Designing a minibinder against a Bacillales GNAT family acetyltransferase

An exposed strand edge beside a helix poses a mixed chemical problem. The strand offers backbone hydrogen bonds that require close alignment, while the helix offers greasy leucines bordered by charged groups. A binder has to accommodate both at once, and that was the task at this site on a GNAT family acetyltransferase from Bacillales. All structures here were computer models, and every effect on binding was predicted from them rather than measured.

Target sequence: MKITLEMAVASDAAAILAMQKSAFLPLLKKYQDSATNPANETLERVLGRISGPGSFYYKIMAQEKMVGAIRIKSDRDCQFWVSPLFVDPLFQGLGIAGRAMKLTELLHAEAATWELATILEEEGNCRFYEKLGYRTTGVSEQLNDRATLGYFKKIATGVDK

Starting binder, 78 residues: QEFTFDEEAEELEEVFKALLPDVSITRTENDDGVEFDFEFNVDDDTIDRLVKVAAAFSSYYSVSDDGPSITFRIRLVR

Co-folded model of the target and the binder:
């Protein structure tokens, strides 16, 4: 199955938002992390992320169908943040998110580090990032009695060219 | 003046062939403009060059994995 990352445009924002809500609502119900959960995203913020400086929003396509999205934000010192990353619940468990992460890293060889935050109690997601070479930084933030936000970092493979 | 787009697309294709002689390039016309598809084995330098060209021409890009090959697309809009 061919996976394509395609630059998002403004007309994609509503479809991206709808799928983002669908992908994150189960985690929002499970962890009650309302302040940080991507299911609470707005159309205005998706539009701003599509067009904003240093912000790169990609649709994840399985053949010709959008099945997810990945957005990264460049910061000082070629630090790149991954937020959000999601796959349509109907297409999860097929390795799609991992392939999208790898294609994103290929597109952005200028990155020195890749960074993200995720709920530590969602162990499957933590193992997913660890398999891709991410390691916890040791920094975390207790969000509530159910959820701890943990910070992960990967040193980019092309840094020493 | 309207031939500037078509002439630019043809000139750009020649530049791509000179810059990337070992990369398979396919040109496709459609109602909205021209698409260039580049097929190659994974190569960080080739991808970086293509991303930079896409940015310079305010164009849209996509990248696909399909086994060991990468397909990169640059779309020029009229």
């Amino acid at each position: 199955m061919k996976i394509t990352l395609e630059m998002a445009v403004a007309s994609d924002a509503a479809a991206i938002l709808a799928m983002q809500k669908s992908a994150f609502l189960p985690l929002l119900k499970k962890y009650q992390d309302s302040a940080t959960n991507p299911a609470n995203e707005t159309l205005e913020r998706v539009l701003g992320r599509i067009s904003g400086p240093g912000s790169f929003y990609y649709k994840i396509m399985a053949q010709e169908k959008m099945v997810g999205a990945i957005r990264i934000k460049s910061d000082r010192d070629c630090q790149f943040w991954v937020s959000p990353l999601f796959v349509d619940p109907l297409f999860q468990g097929l390795g799609i998110a991992g392939r999208a992460m790898k294609l994103t890293e290929l597109l952005h060889a200028e990155a020195a580090t890749w960074e993200l935050a995720t709920i530590l109690e969602e162990e499957g997601n933590c193992r997913f990032y660890e398999k891709l070479g991410y390691r916890t930084t040791g920094v975390s933030e207790q969000l509530n009695d159910r959820a701890t936000l943990g910070y992960f970092k990967k040193i980019a493979t092309g840094v020493d060219k | 003046q309207e031939f500037t787009f078509d002439e630019e697309a043809e000139e750009l294709e020649e530049v791509f062939k000179a810059l990337l002689p070992d990369v398979s390039i396919t040109r496709t016309e459609n109602d909205d403009g021209v698409e260039f598809d580049f097929e190659f084995n994974v190569d960080d330098d080739t991808i970086d060059r293509l991303v930079k060209v896409a940015a310079a021409f305010s164009s849209y890009y996509s990248v696909s994995d399909d086994g060991p090959s990468i397909t990169f697309r640059i779309r020029l809009v009229r």

In the starting model, the binder's third strand lay along the target's N-terminal strand. Binder Tyr61, Val63 and Asp65 made backbone hydrogen bonds to target Met7, Leu5 and Ile3, respectively. From the binder's second helix, Ile47 rested on target Leu106 and Leu107. This design was the first running best, and all mutations below were in the binder.

Trial 1 changed Ser62 to Lys, and was predicted to fall far short of the running best. The serine, on the third strand, had packed against target Glu6. A lysine might seem a natural partner for that acid, but the variant had no reliable docked pose, so no contacts were available to explain the loss. It was dropped.

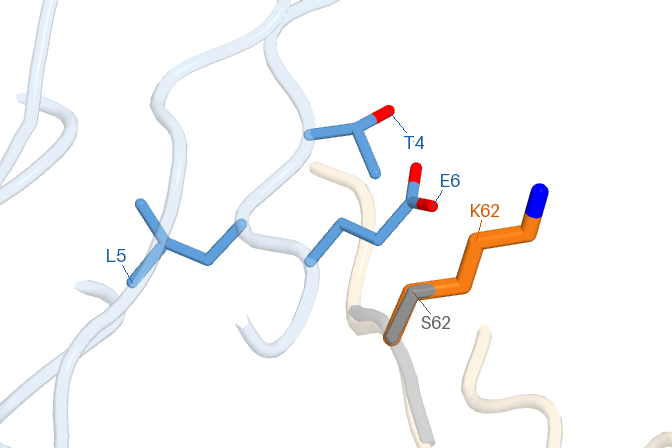
Ser62 to Lys near target Thr4, Leu5 and Glu6, with the old side chain gray, the new one orange and target residues blue. Each close-up shows one of several predicted models, with close polar atoms joined by dashes; the description keeps to bonds found in a majority of the models.

Trial 2 combined Tyr61 to Gln with Asp65 to Leu, and predicted affinity declined steeply. The tyrosine had packed against target Met7, Tyr58 and Leu107 and hydrogen-bonded to Tyr58, while the aspartate had formed a salt bridge with target Arg99. The variant could not be placed confidently. Losing either the broad ring or the charge could have been responsible, and neither mutation was kept.

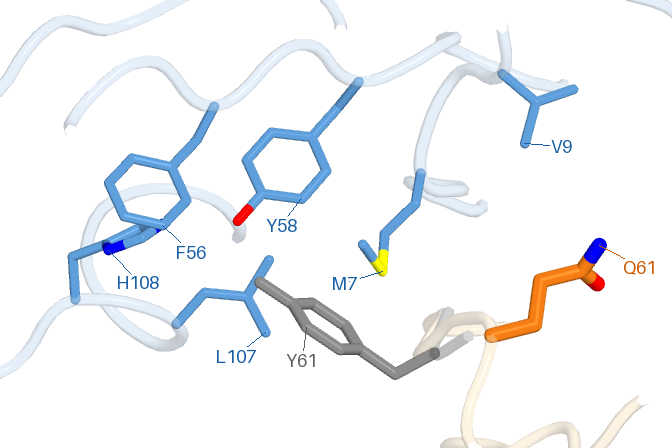
Tyr61 to Gln, overlaid on the earlier pose, with target Met7, Tyr58 and Leu107.

In trial 3, Ser59 to Pro and Ser64 to Leu were predicted to make a much poorer binder. Ser59, in a loop, had only grazed target Met7, whereas Ser64 had touched target Lys2 and hydrogen-bonded to Thr4. No dependable pose emerged, and the pair was discarded. Proline restricts the backbone and leucine has no hydroxyl, so either might have disturbed the strand pairing.

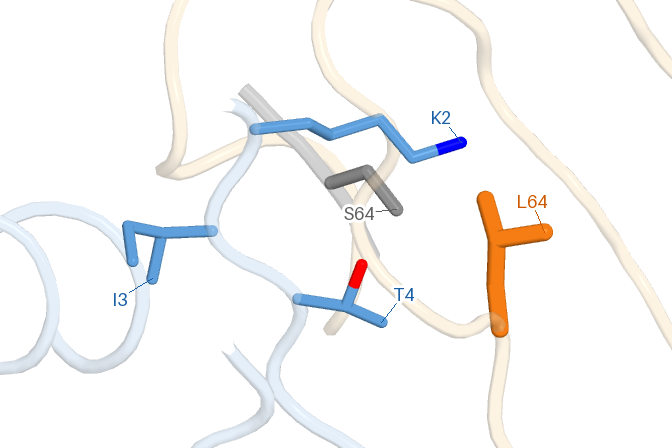
Ser64 to Leu, overlaid on the earlier pose, with target Lys2, Ile3 and Thr4.

Trial 4 made Tyr60 to Phe and Asp65 to Phe, giving a complex expected to bind far less tightly. Tyr60 had rested on target Val9, and Asp65 had lain against target Leu103 as it paired with Arg99. The docking was uncertain and the variant was set aside. This second hydrophobic replacement of Asp65 suggested that the charge mattered, though both came with another mutation.

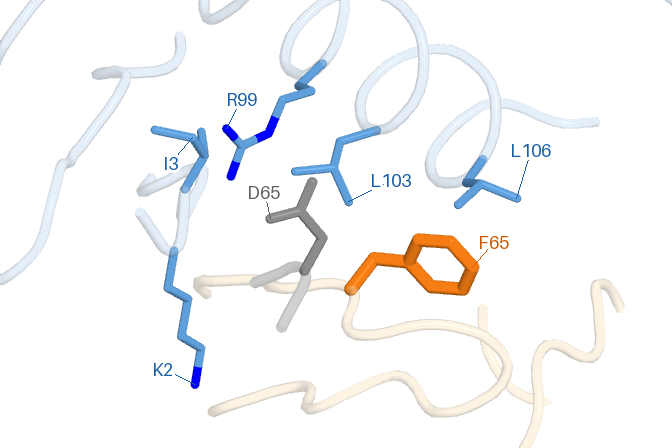
Asp65 to Phe, with target Ile3, Arg99 and Leu103.

Trial 5, Ile47 to Trp with Ser62 to His, came out far worse in the prediction. It yielded no trustworthy pose and was dropped. Tryptophan may have been too bulky for the isoleucine's place against target Leu106 and Leu107, but histidine also enlarged the residue facing target Glu6, where lysine had already fared badly.

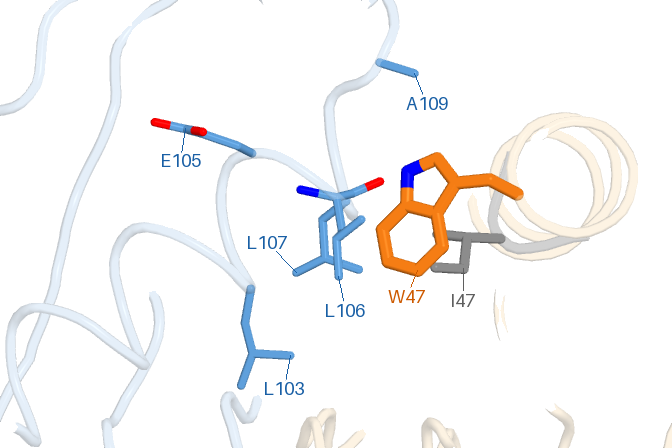
Ile47 to Trp, overlaid on the earlier pose, with target Leu103, Leu106 and Leu107.

With Ile47 to Val and Ser64 to Thr in trial 6, predicted binding strength rose, and the variant became the running best. Valine still reached target Leu106 and Leu107, and threonine kept the contact with target Lys2 and the hydrogen bond to Thr4. Binder Asp66 gained a salt bridge to Lys2, while binder Val42 left Leu106 and Asp65 lost a hydrogen bond to the backbone of target Ile3. Threonine's preference for strands may have helped, as may the smaller valine, but the two were not separated.

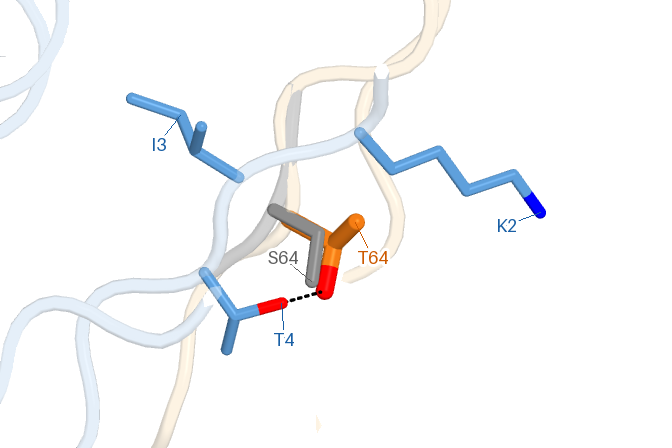
Ser64 to Thr, with target Lys2, Ile3 and Thr4.

Trial 7 paired Val47 to Leu with Phe72 to Glu, and was predicted to underperform the running best badly. Val47 had sat on target Leu106 and Leu107, and Phe72, on the fourth strand, had just brushed Leu107. No convincing pose was found, so the pair was abandoned. Leucine's different branching may have fitted poorly, or a charge in place of the ring may have upset the binder's own packing.

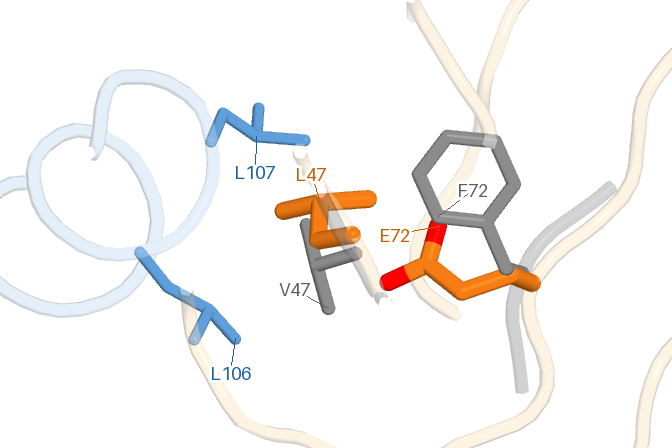
Val47 to Leu and Phe72 to Glu, overlaid on the earlier pose, with target Leu106 and Leu107.

Trial 8 introduced Ala55 to Arg and Val63 to Ile, which improved predicted affinity and were both carried forward. The alanine, on the second helix, had made no lasting target contact, but arginine reached out to hydrogen-bond with target His108 and form a salt bridge with Glu110. Isoleucine kept the backbone bond to target Leu5 and the packing on Leu103 and Leu107, and added packing on Leu5. Binder Asp48 and Val51 also came against target Ala109 and Leu107, respectively. Both the charge pairing and the fuller hydrophobic contact plausibly contributed.

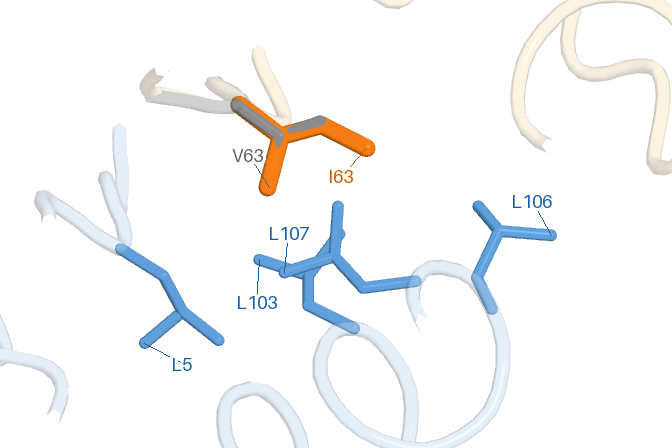
Val63 to Ile, with target Leu5, Leu103, Leu106 and Leu107.

In trial 9, Tyr60 to Trp was predicted to give a better binder, and it became the running best. The tyrosine had packed on target Val9. Tryptophan instead lay against target Glu6 and Met7 and hydrogen-bonded to the Met7 backbone. This single mutation could take the credit, probably because the indole offers a broad surface and a hydrogen bond donor together.

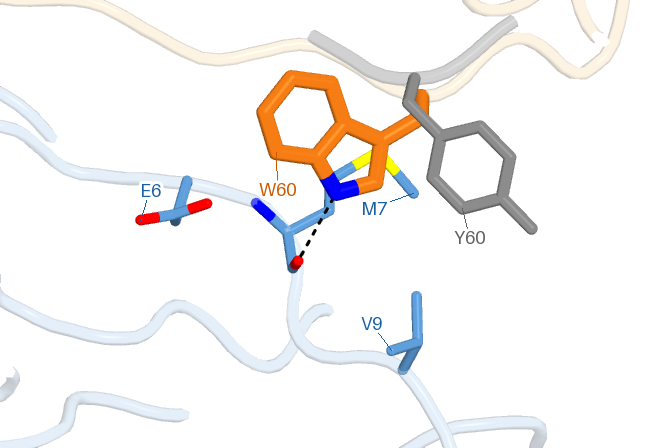
Tyr60 to Trp, with target Glu6, Met7 and Val9.

Trial 10 made Phe3 to Leu and Asp45 to Ser, and the complex was expected to bind about as tightly as the running best. Neither the loop position nor the helix position touched the target consistently, before or after. The running best was retained.

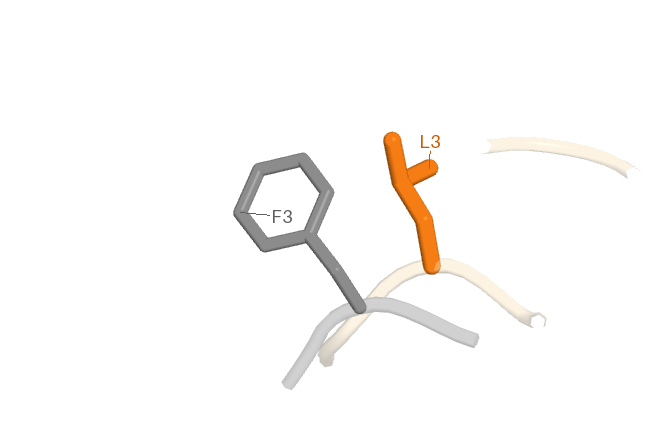
Phe3 to Leu, with no target residue near enough to draw.

Trial 11, Asp43 to Thr with Asp48 to Ala, was computed to be worse and was not kept. Position 43, in the loop before the second helix, had no regular target contact in either form. Alanine barely reached target Ala109, where Asp48 had packed, and binder Asp44 lost its contact with target Leu106.

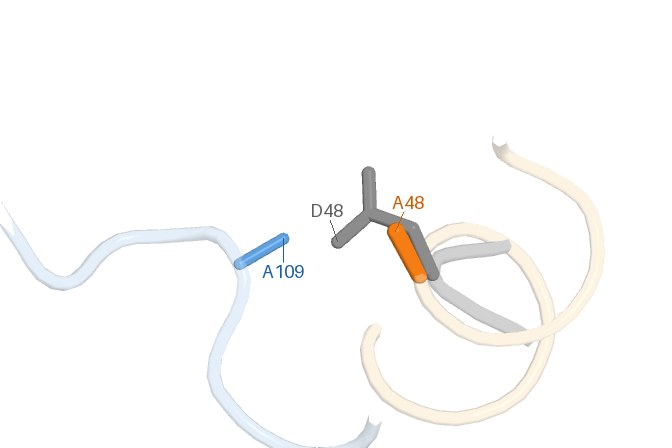
Asp48 to Ala, with target Ala109.

For Asn41 to Ser and Asp43 to Thr in trial 12, predicted binding was weaker than for the running best, which stayed in place. Neither loop position engaged the target before or after, so the contacts did not explain the decline.

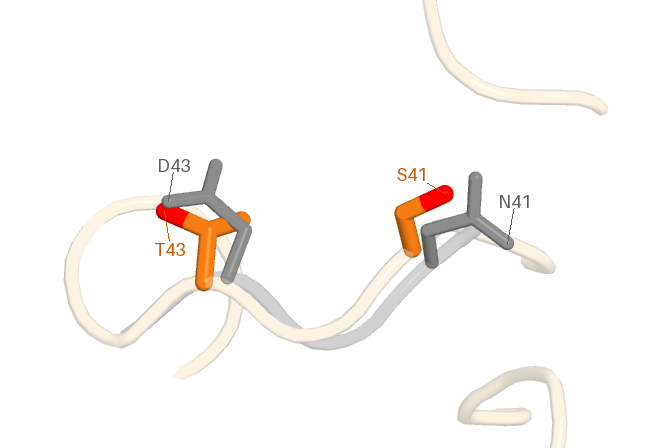
Asn41 to Ser and Asp43 to Thr, with no target residue near enough to draw.

Trial 13 combined Asp43 to Thr with Asp45 to Ser, and was predicted to underperform, so it was dropped. Neither position held a target contact, yet binder Asp44 left target Leu106, and Val47 left both Leu106 and Leu107. Binder Ile63 picked up Leu106, and Phe72 picked up Leu107. Asp43 to Thr was now common to three declines, suggesting that the aspartate helped position the helix, although it was never mutated alone.

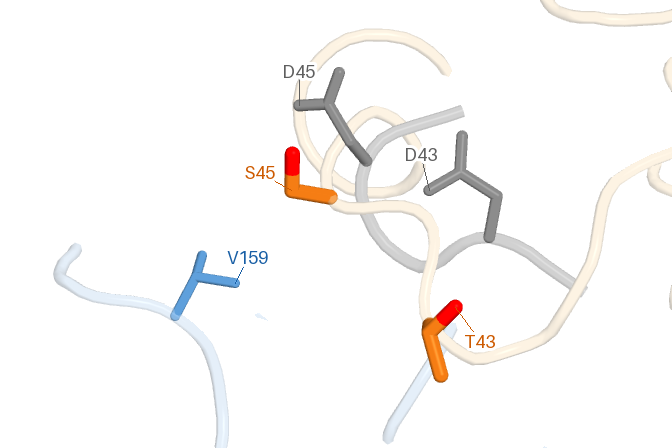
Asp43 to Thr and Asp45 to Ser, with target Val159.

Trial 14 changed Ser59 to Ala, with no real shift in predicted affinity, and was not adopted. Both residues only skimmed target Met7, so the hydroxyl in this loop appeared dispensable.

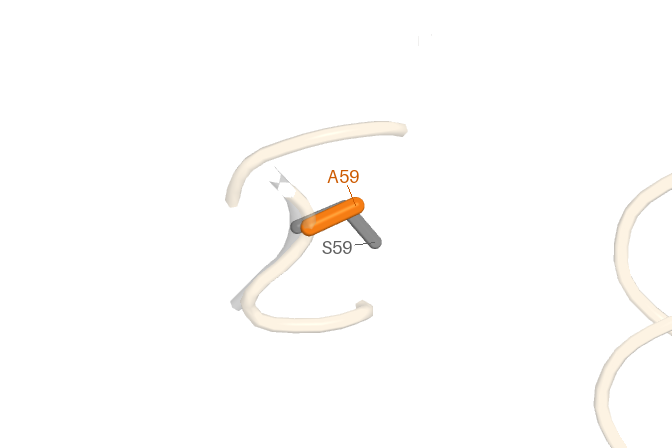
Ser59 to Ala, with no target residue near enough to draw.

In trial 15, Asp45 to Ser and Asp48 to Ala were predicted to leave binding about unchanged. Position 45 stayed clear of the target, and the contact of position 48 with target Ala109 thinned. Neither acid seemed necessary, and the running best stood.

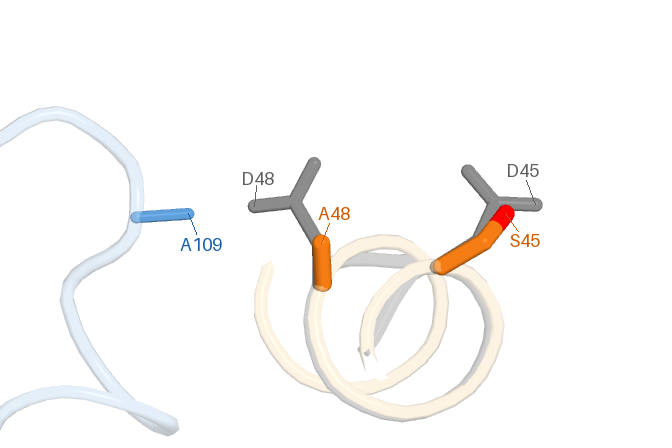
Asp45 to Ser and Asp48 to Ala, with target Ala109.

Trial 16 made Asp48 to Ala alone, and the complex was expected to bind about as tightly as the running best, which was kept. Alanine again barely met target Ala109. That contact apparently mattered little, pointing further toward Asp43 to Thr as the problem in trial 11.

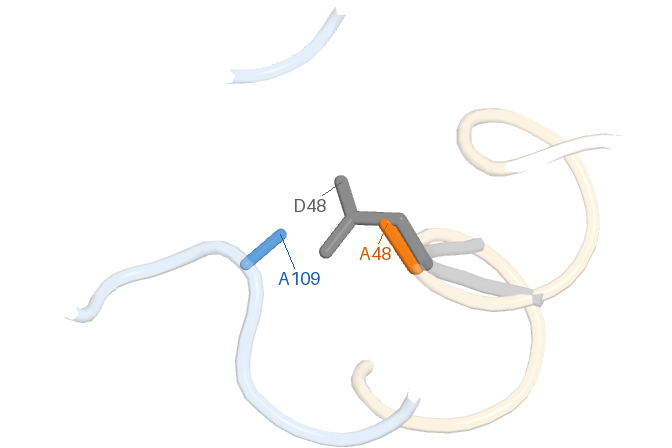
Asp48 to Ala, with target Ala109.

Trial 17, Val42 to Asn with Asp48 to Ala, was roughly equivalent in the prediction and was not carried forward. Loop position 42 had no stable target contact either way. Position 48 lost touch with target Ala109, and binder Val47 with target Leu107, at no evident cost.

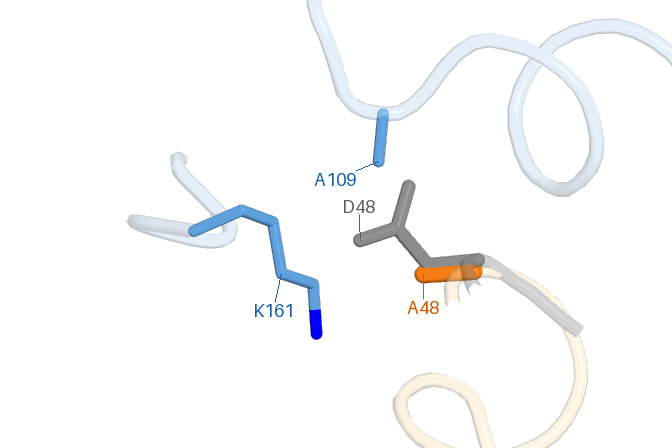
Asp48 to Ala, with target Ala109 and Lys161.

With Arg55 to Ser and Trp60 to Ile in trial 18, predicted binding strength fell far below the running best. The arginine had packed on target Phe56, hydrogen-bonded to His108 and the Leu107 backbone, and paired with Glu110. Serine kept none of this. Isoleucine only grazed target Met7 and Val9, losing the tryptophan's packing and hydrogen bond. Binder Ile63 gained target Leu106, but Asp48 now sat near the like charge of target Glu110. Both mutations probably hurt, in unknown proportions, and they were discarded.

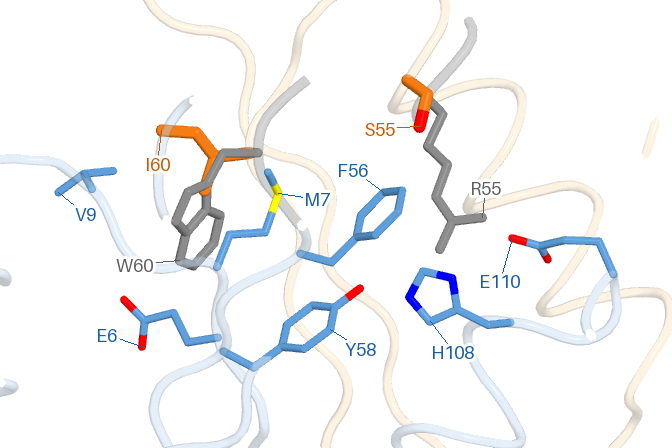
Arg55 to Ser and Trp60 to Ile, with target Glu6, Met7, Phe56, His108 and Glu110.

The best design overall came from trial 9, carrying Ile47 to Val, Ala55 to Arg, Tyr60 to Trp, Val63 to Ile and Ser64 to Thr. It had a confidently modelled interface and was predicted to bind far better than the starting design.

Final sequence: QEFTFDEEAEELEEVFKALLPDVSITRTENDDGVEFDFEFNVDDDTVDRLVKVARAFSSWYSITDDGPSITFRIRLVR

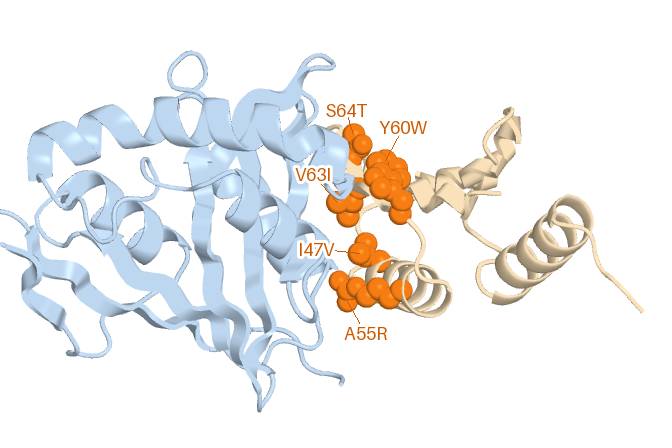
The whole final complex, with the target pale blue, the binder pale orange and side chains that differ from the start as orange spheres.

For this target, the predictions favored a binder strand paired with target Ile3, Leu5 and Met7. Along that strand, they favored tryptophan at binder position 60, tyrosine at 61, small hydroxyl-bearing residues at 62 and 64, isoleucine at 63, and an acid at 65 facing target Arg99. On the binder's helix, they favored compact valines at 47 and 51 against the target's leucines, and arginine at 55 reaching target His108 and Glu110. Binder positions 45, 48 and 59 tolerated the small residues tried, apart from proline at 59. The clearest thing to avoid was lysine at 62. Evidence from paired mutations also argued against hydrophobic residues at 65, leucine or tryptophan at 47, threonine at 43, and shrinking Arg55 and Trp60 together.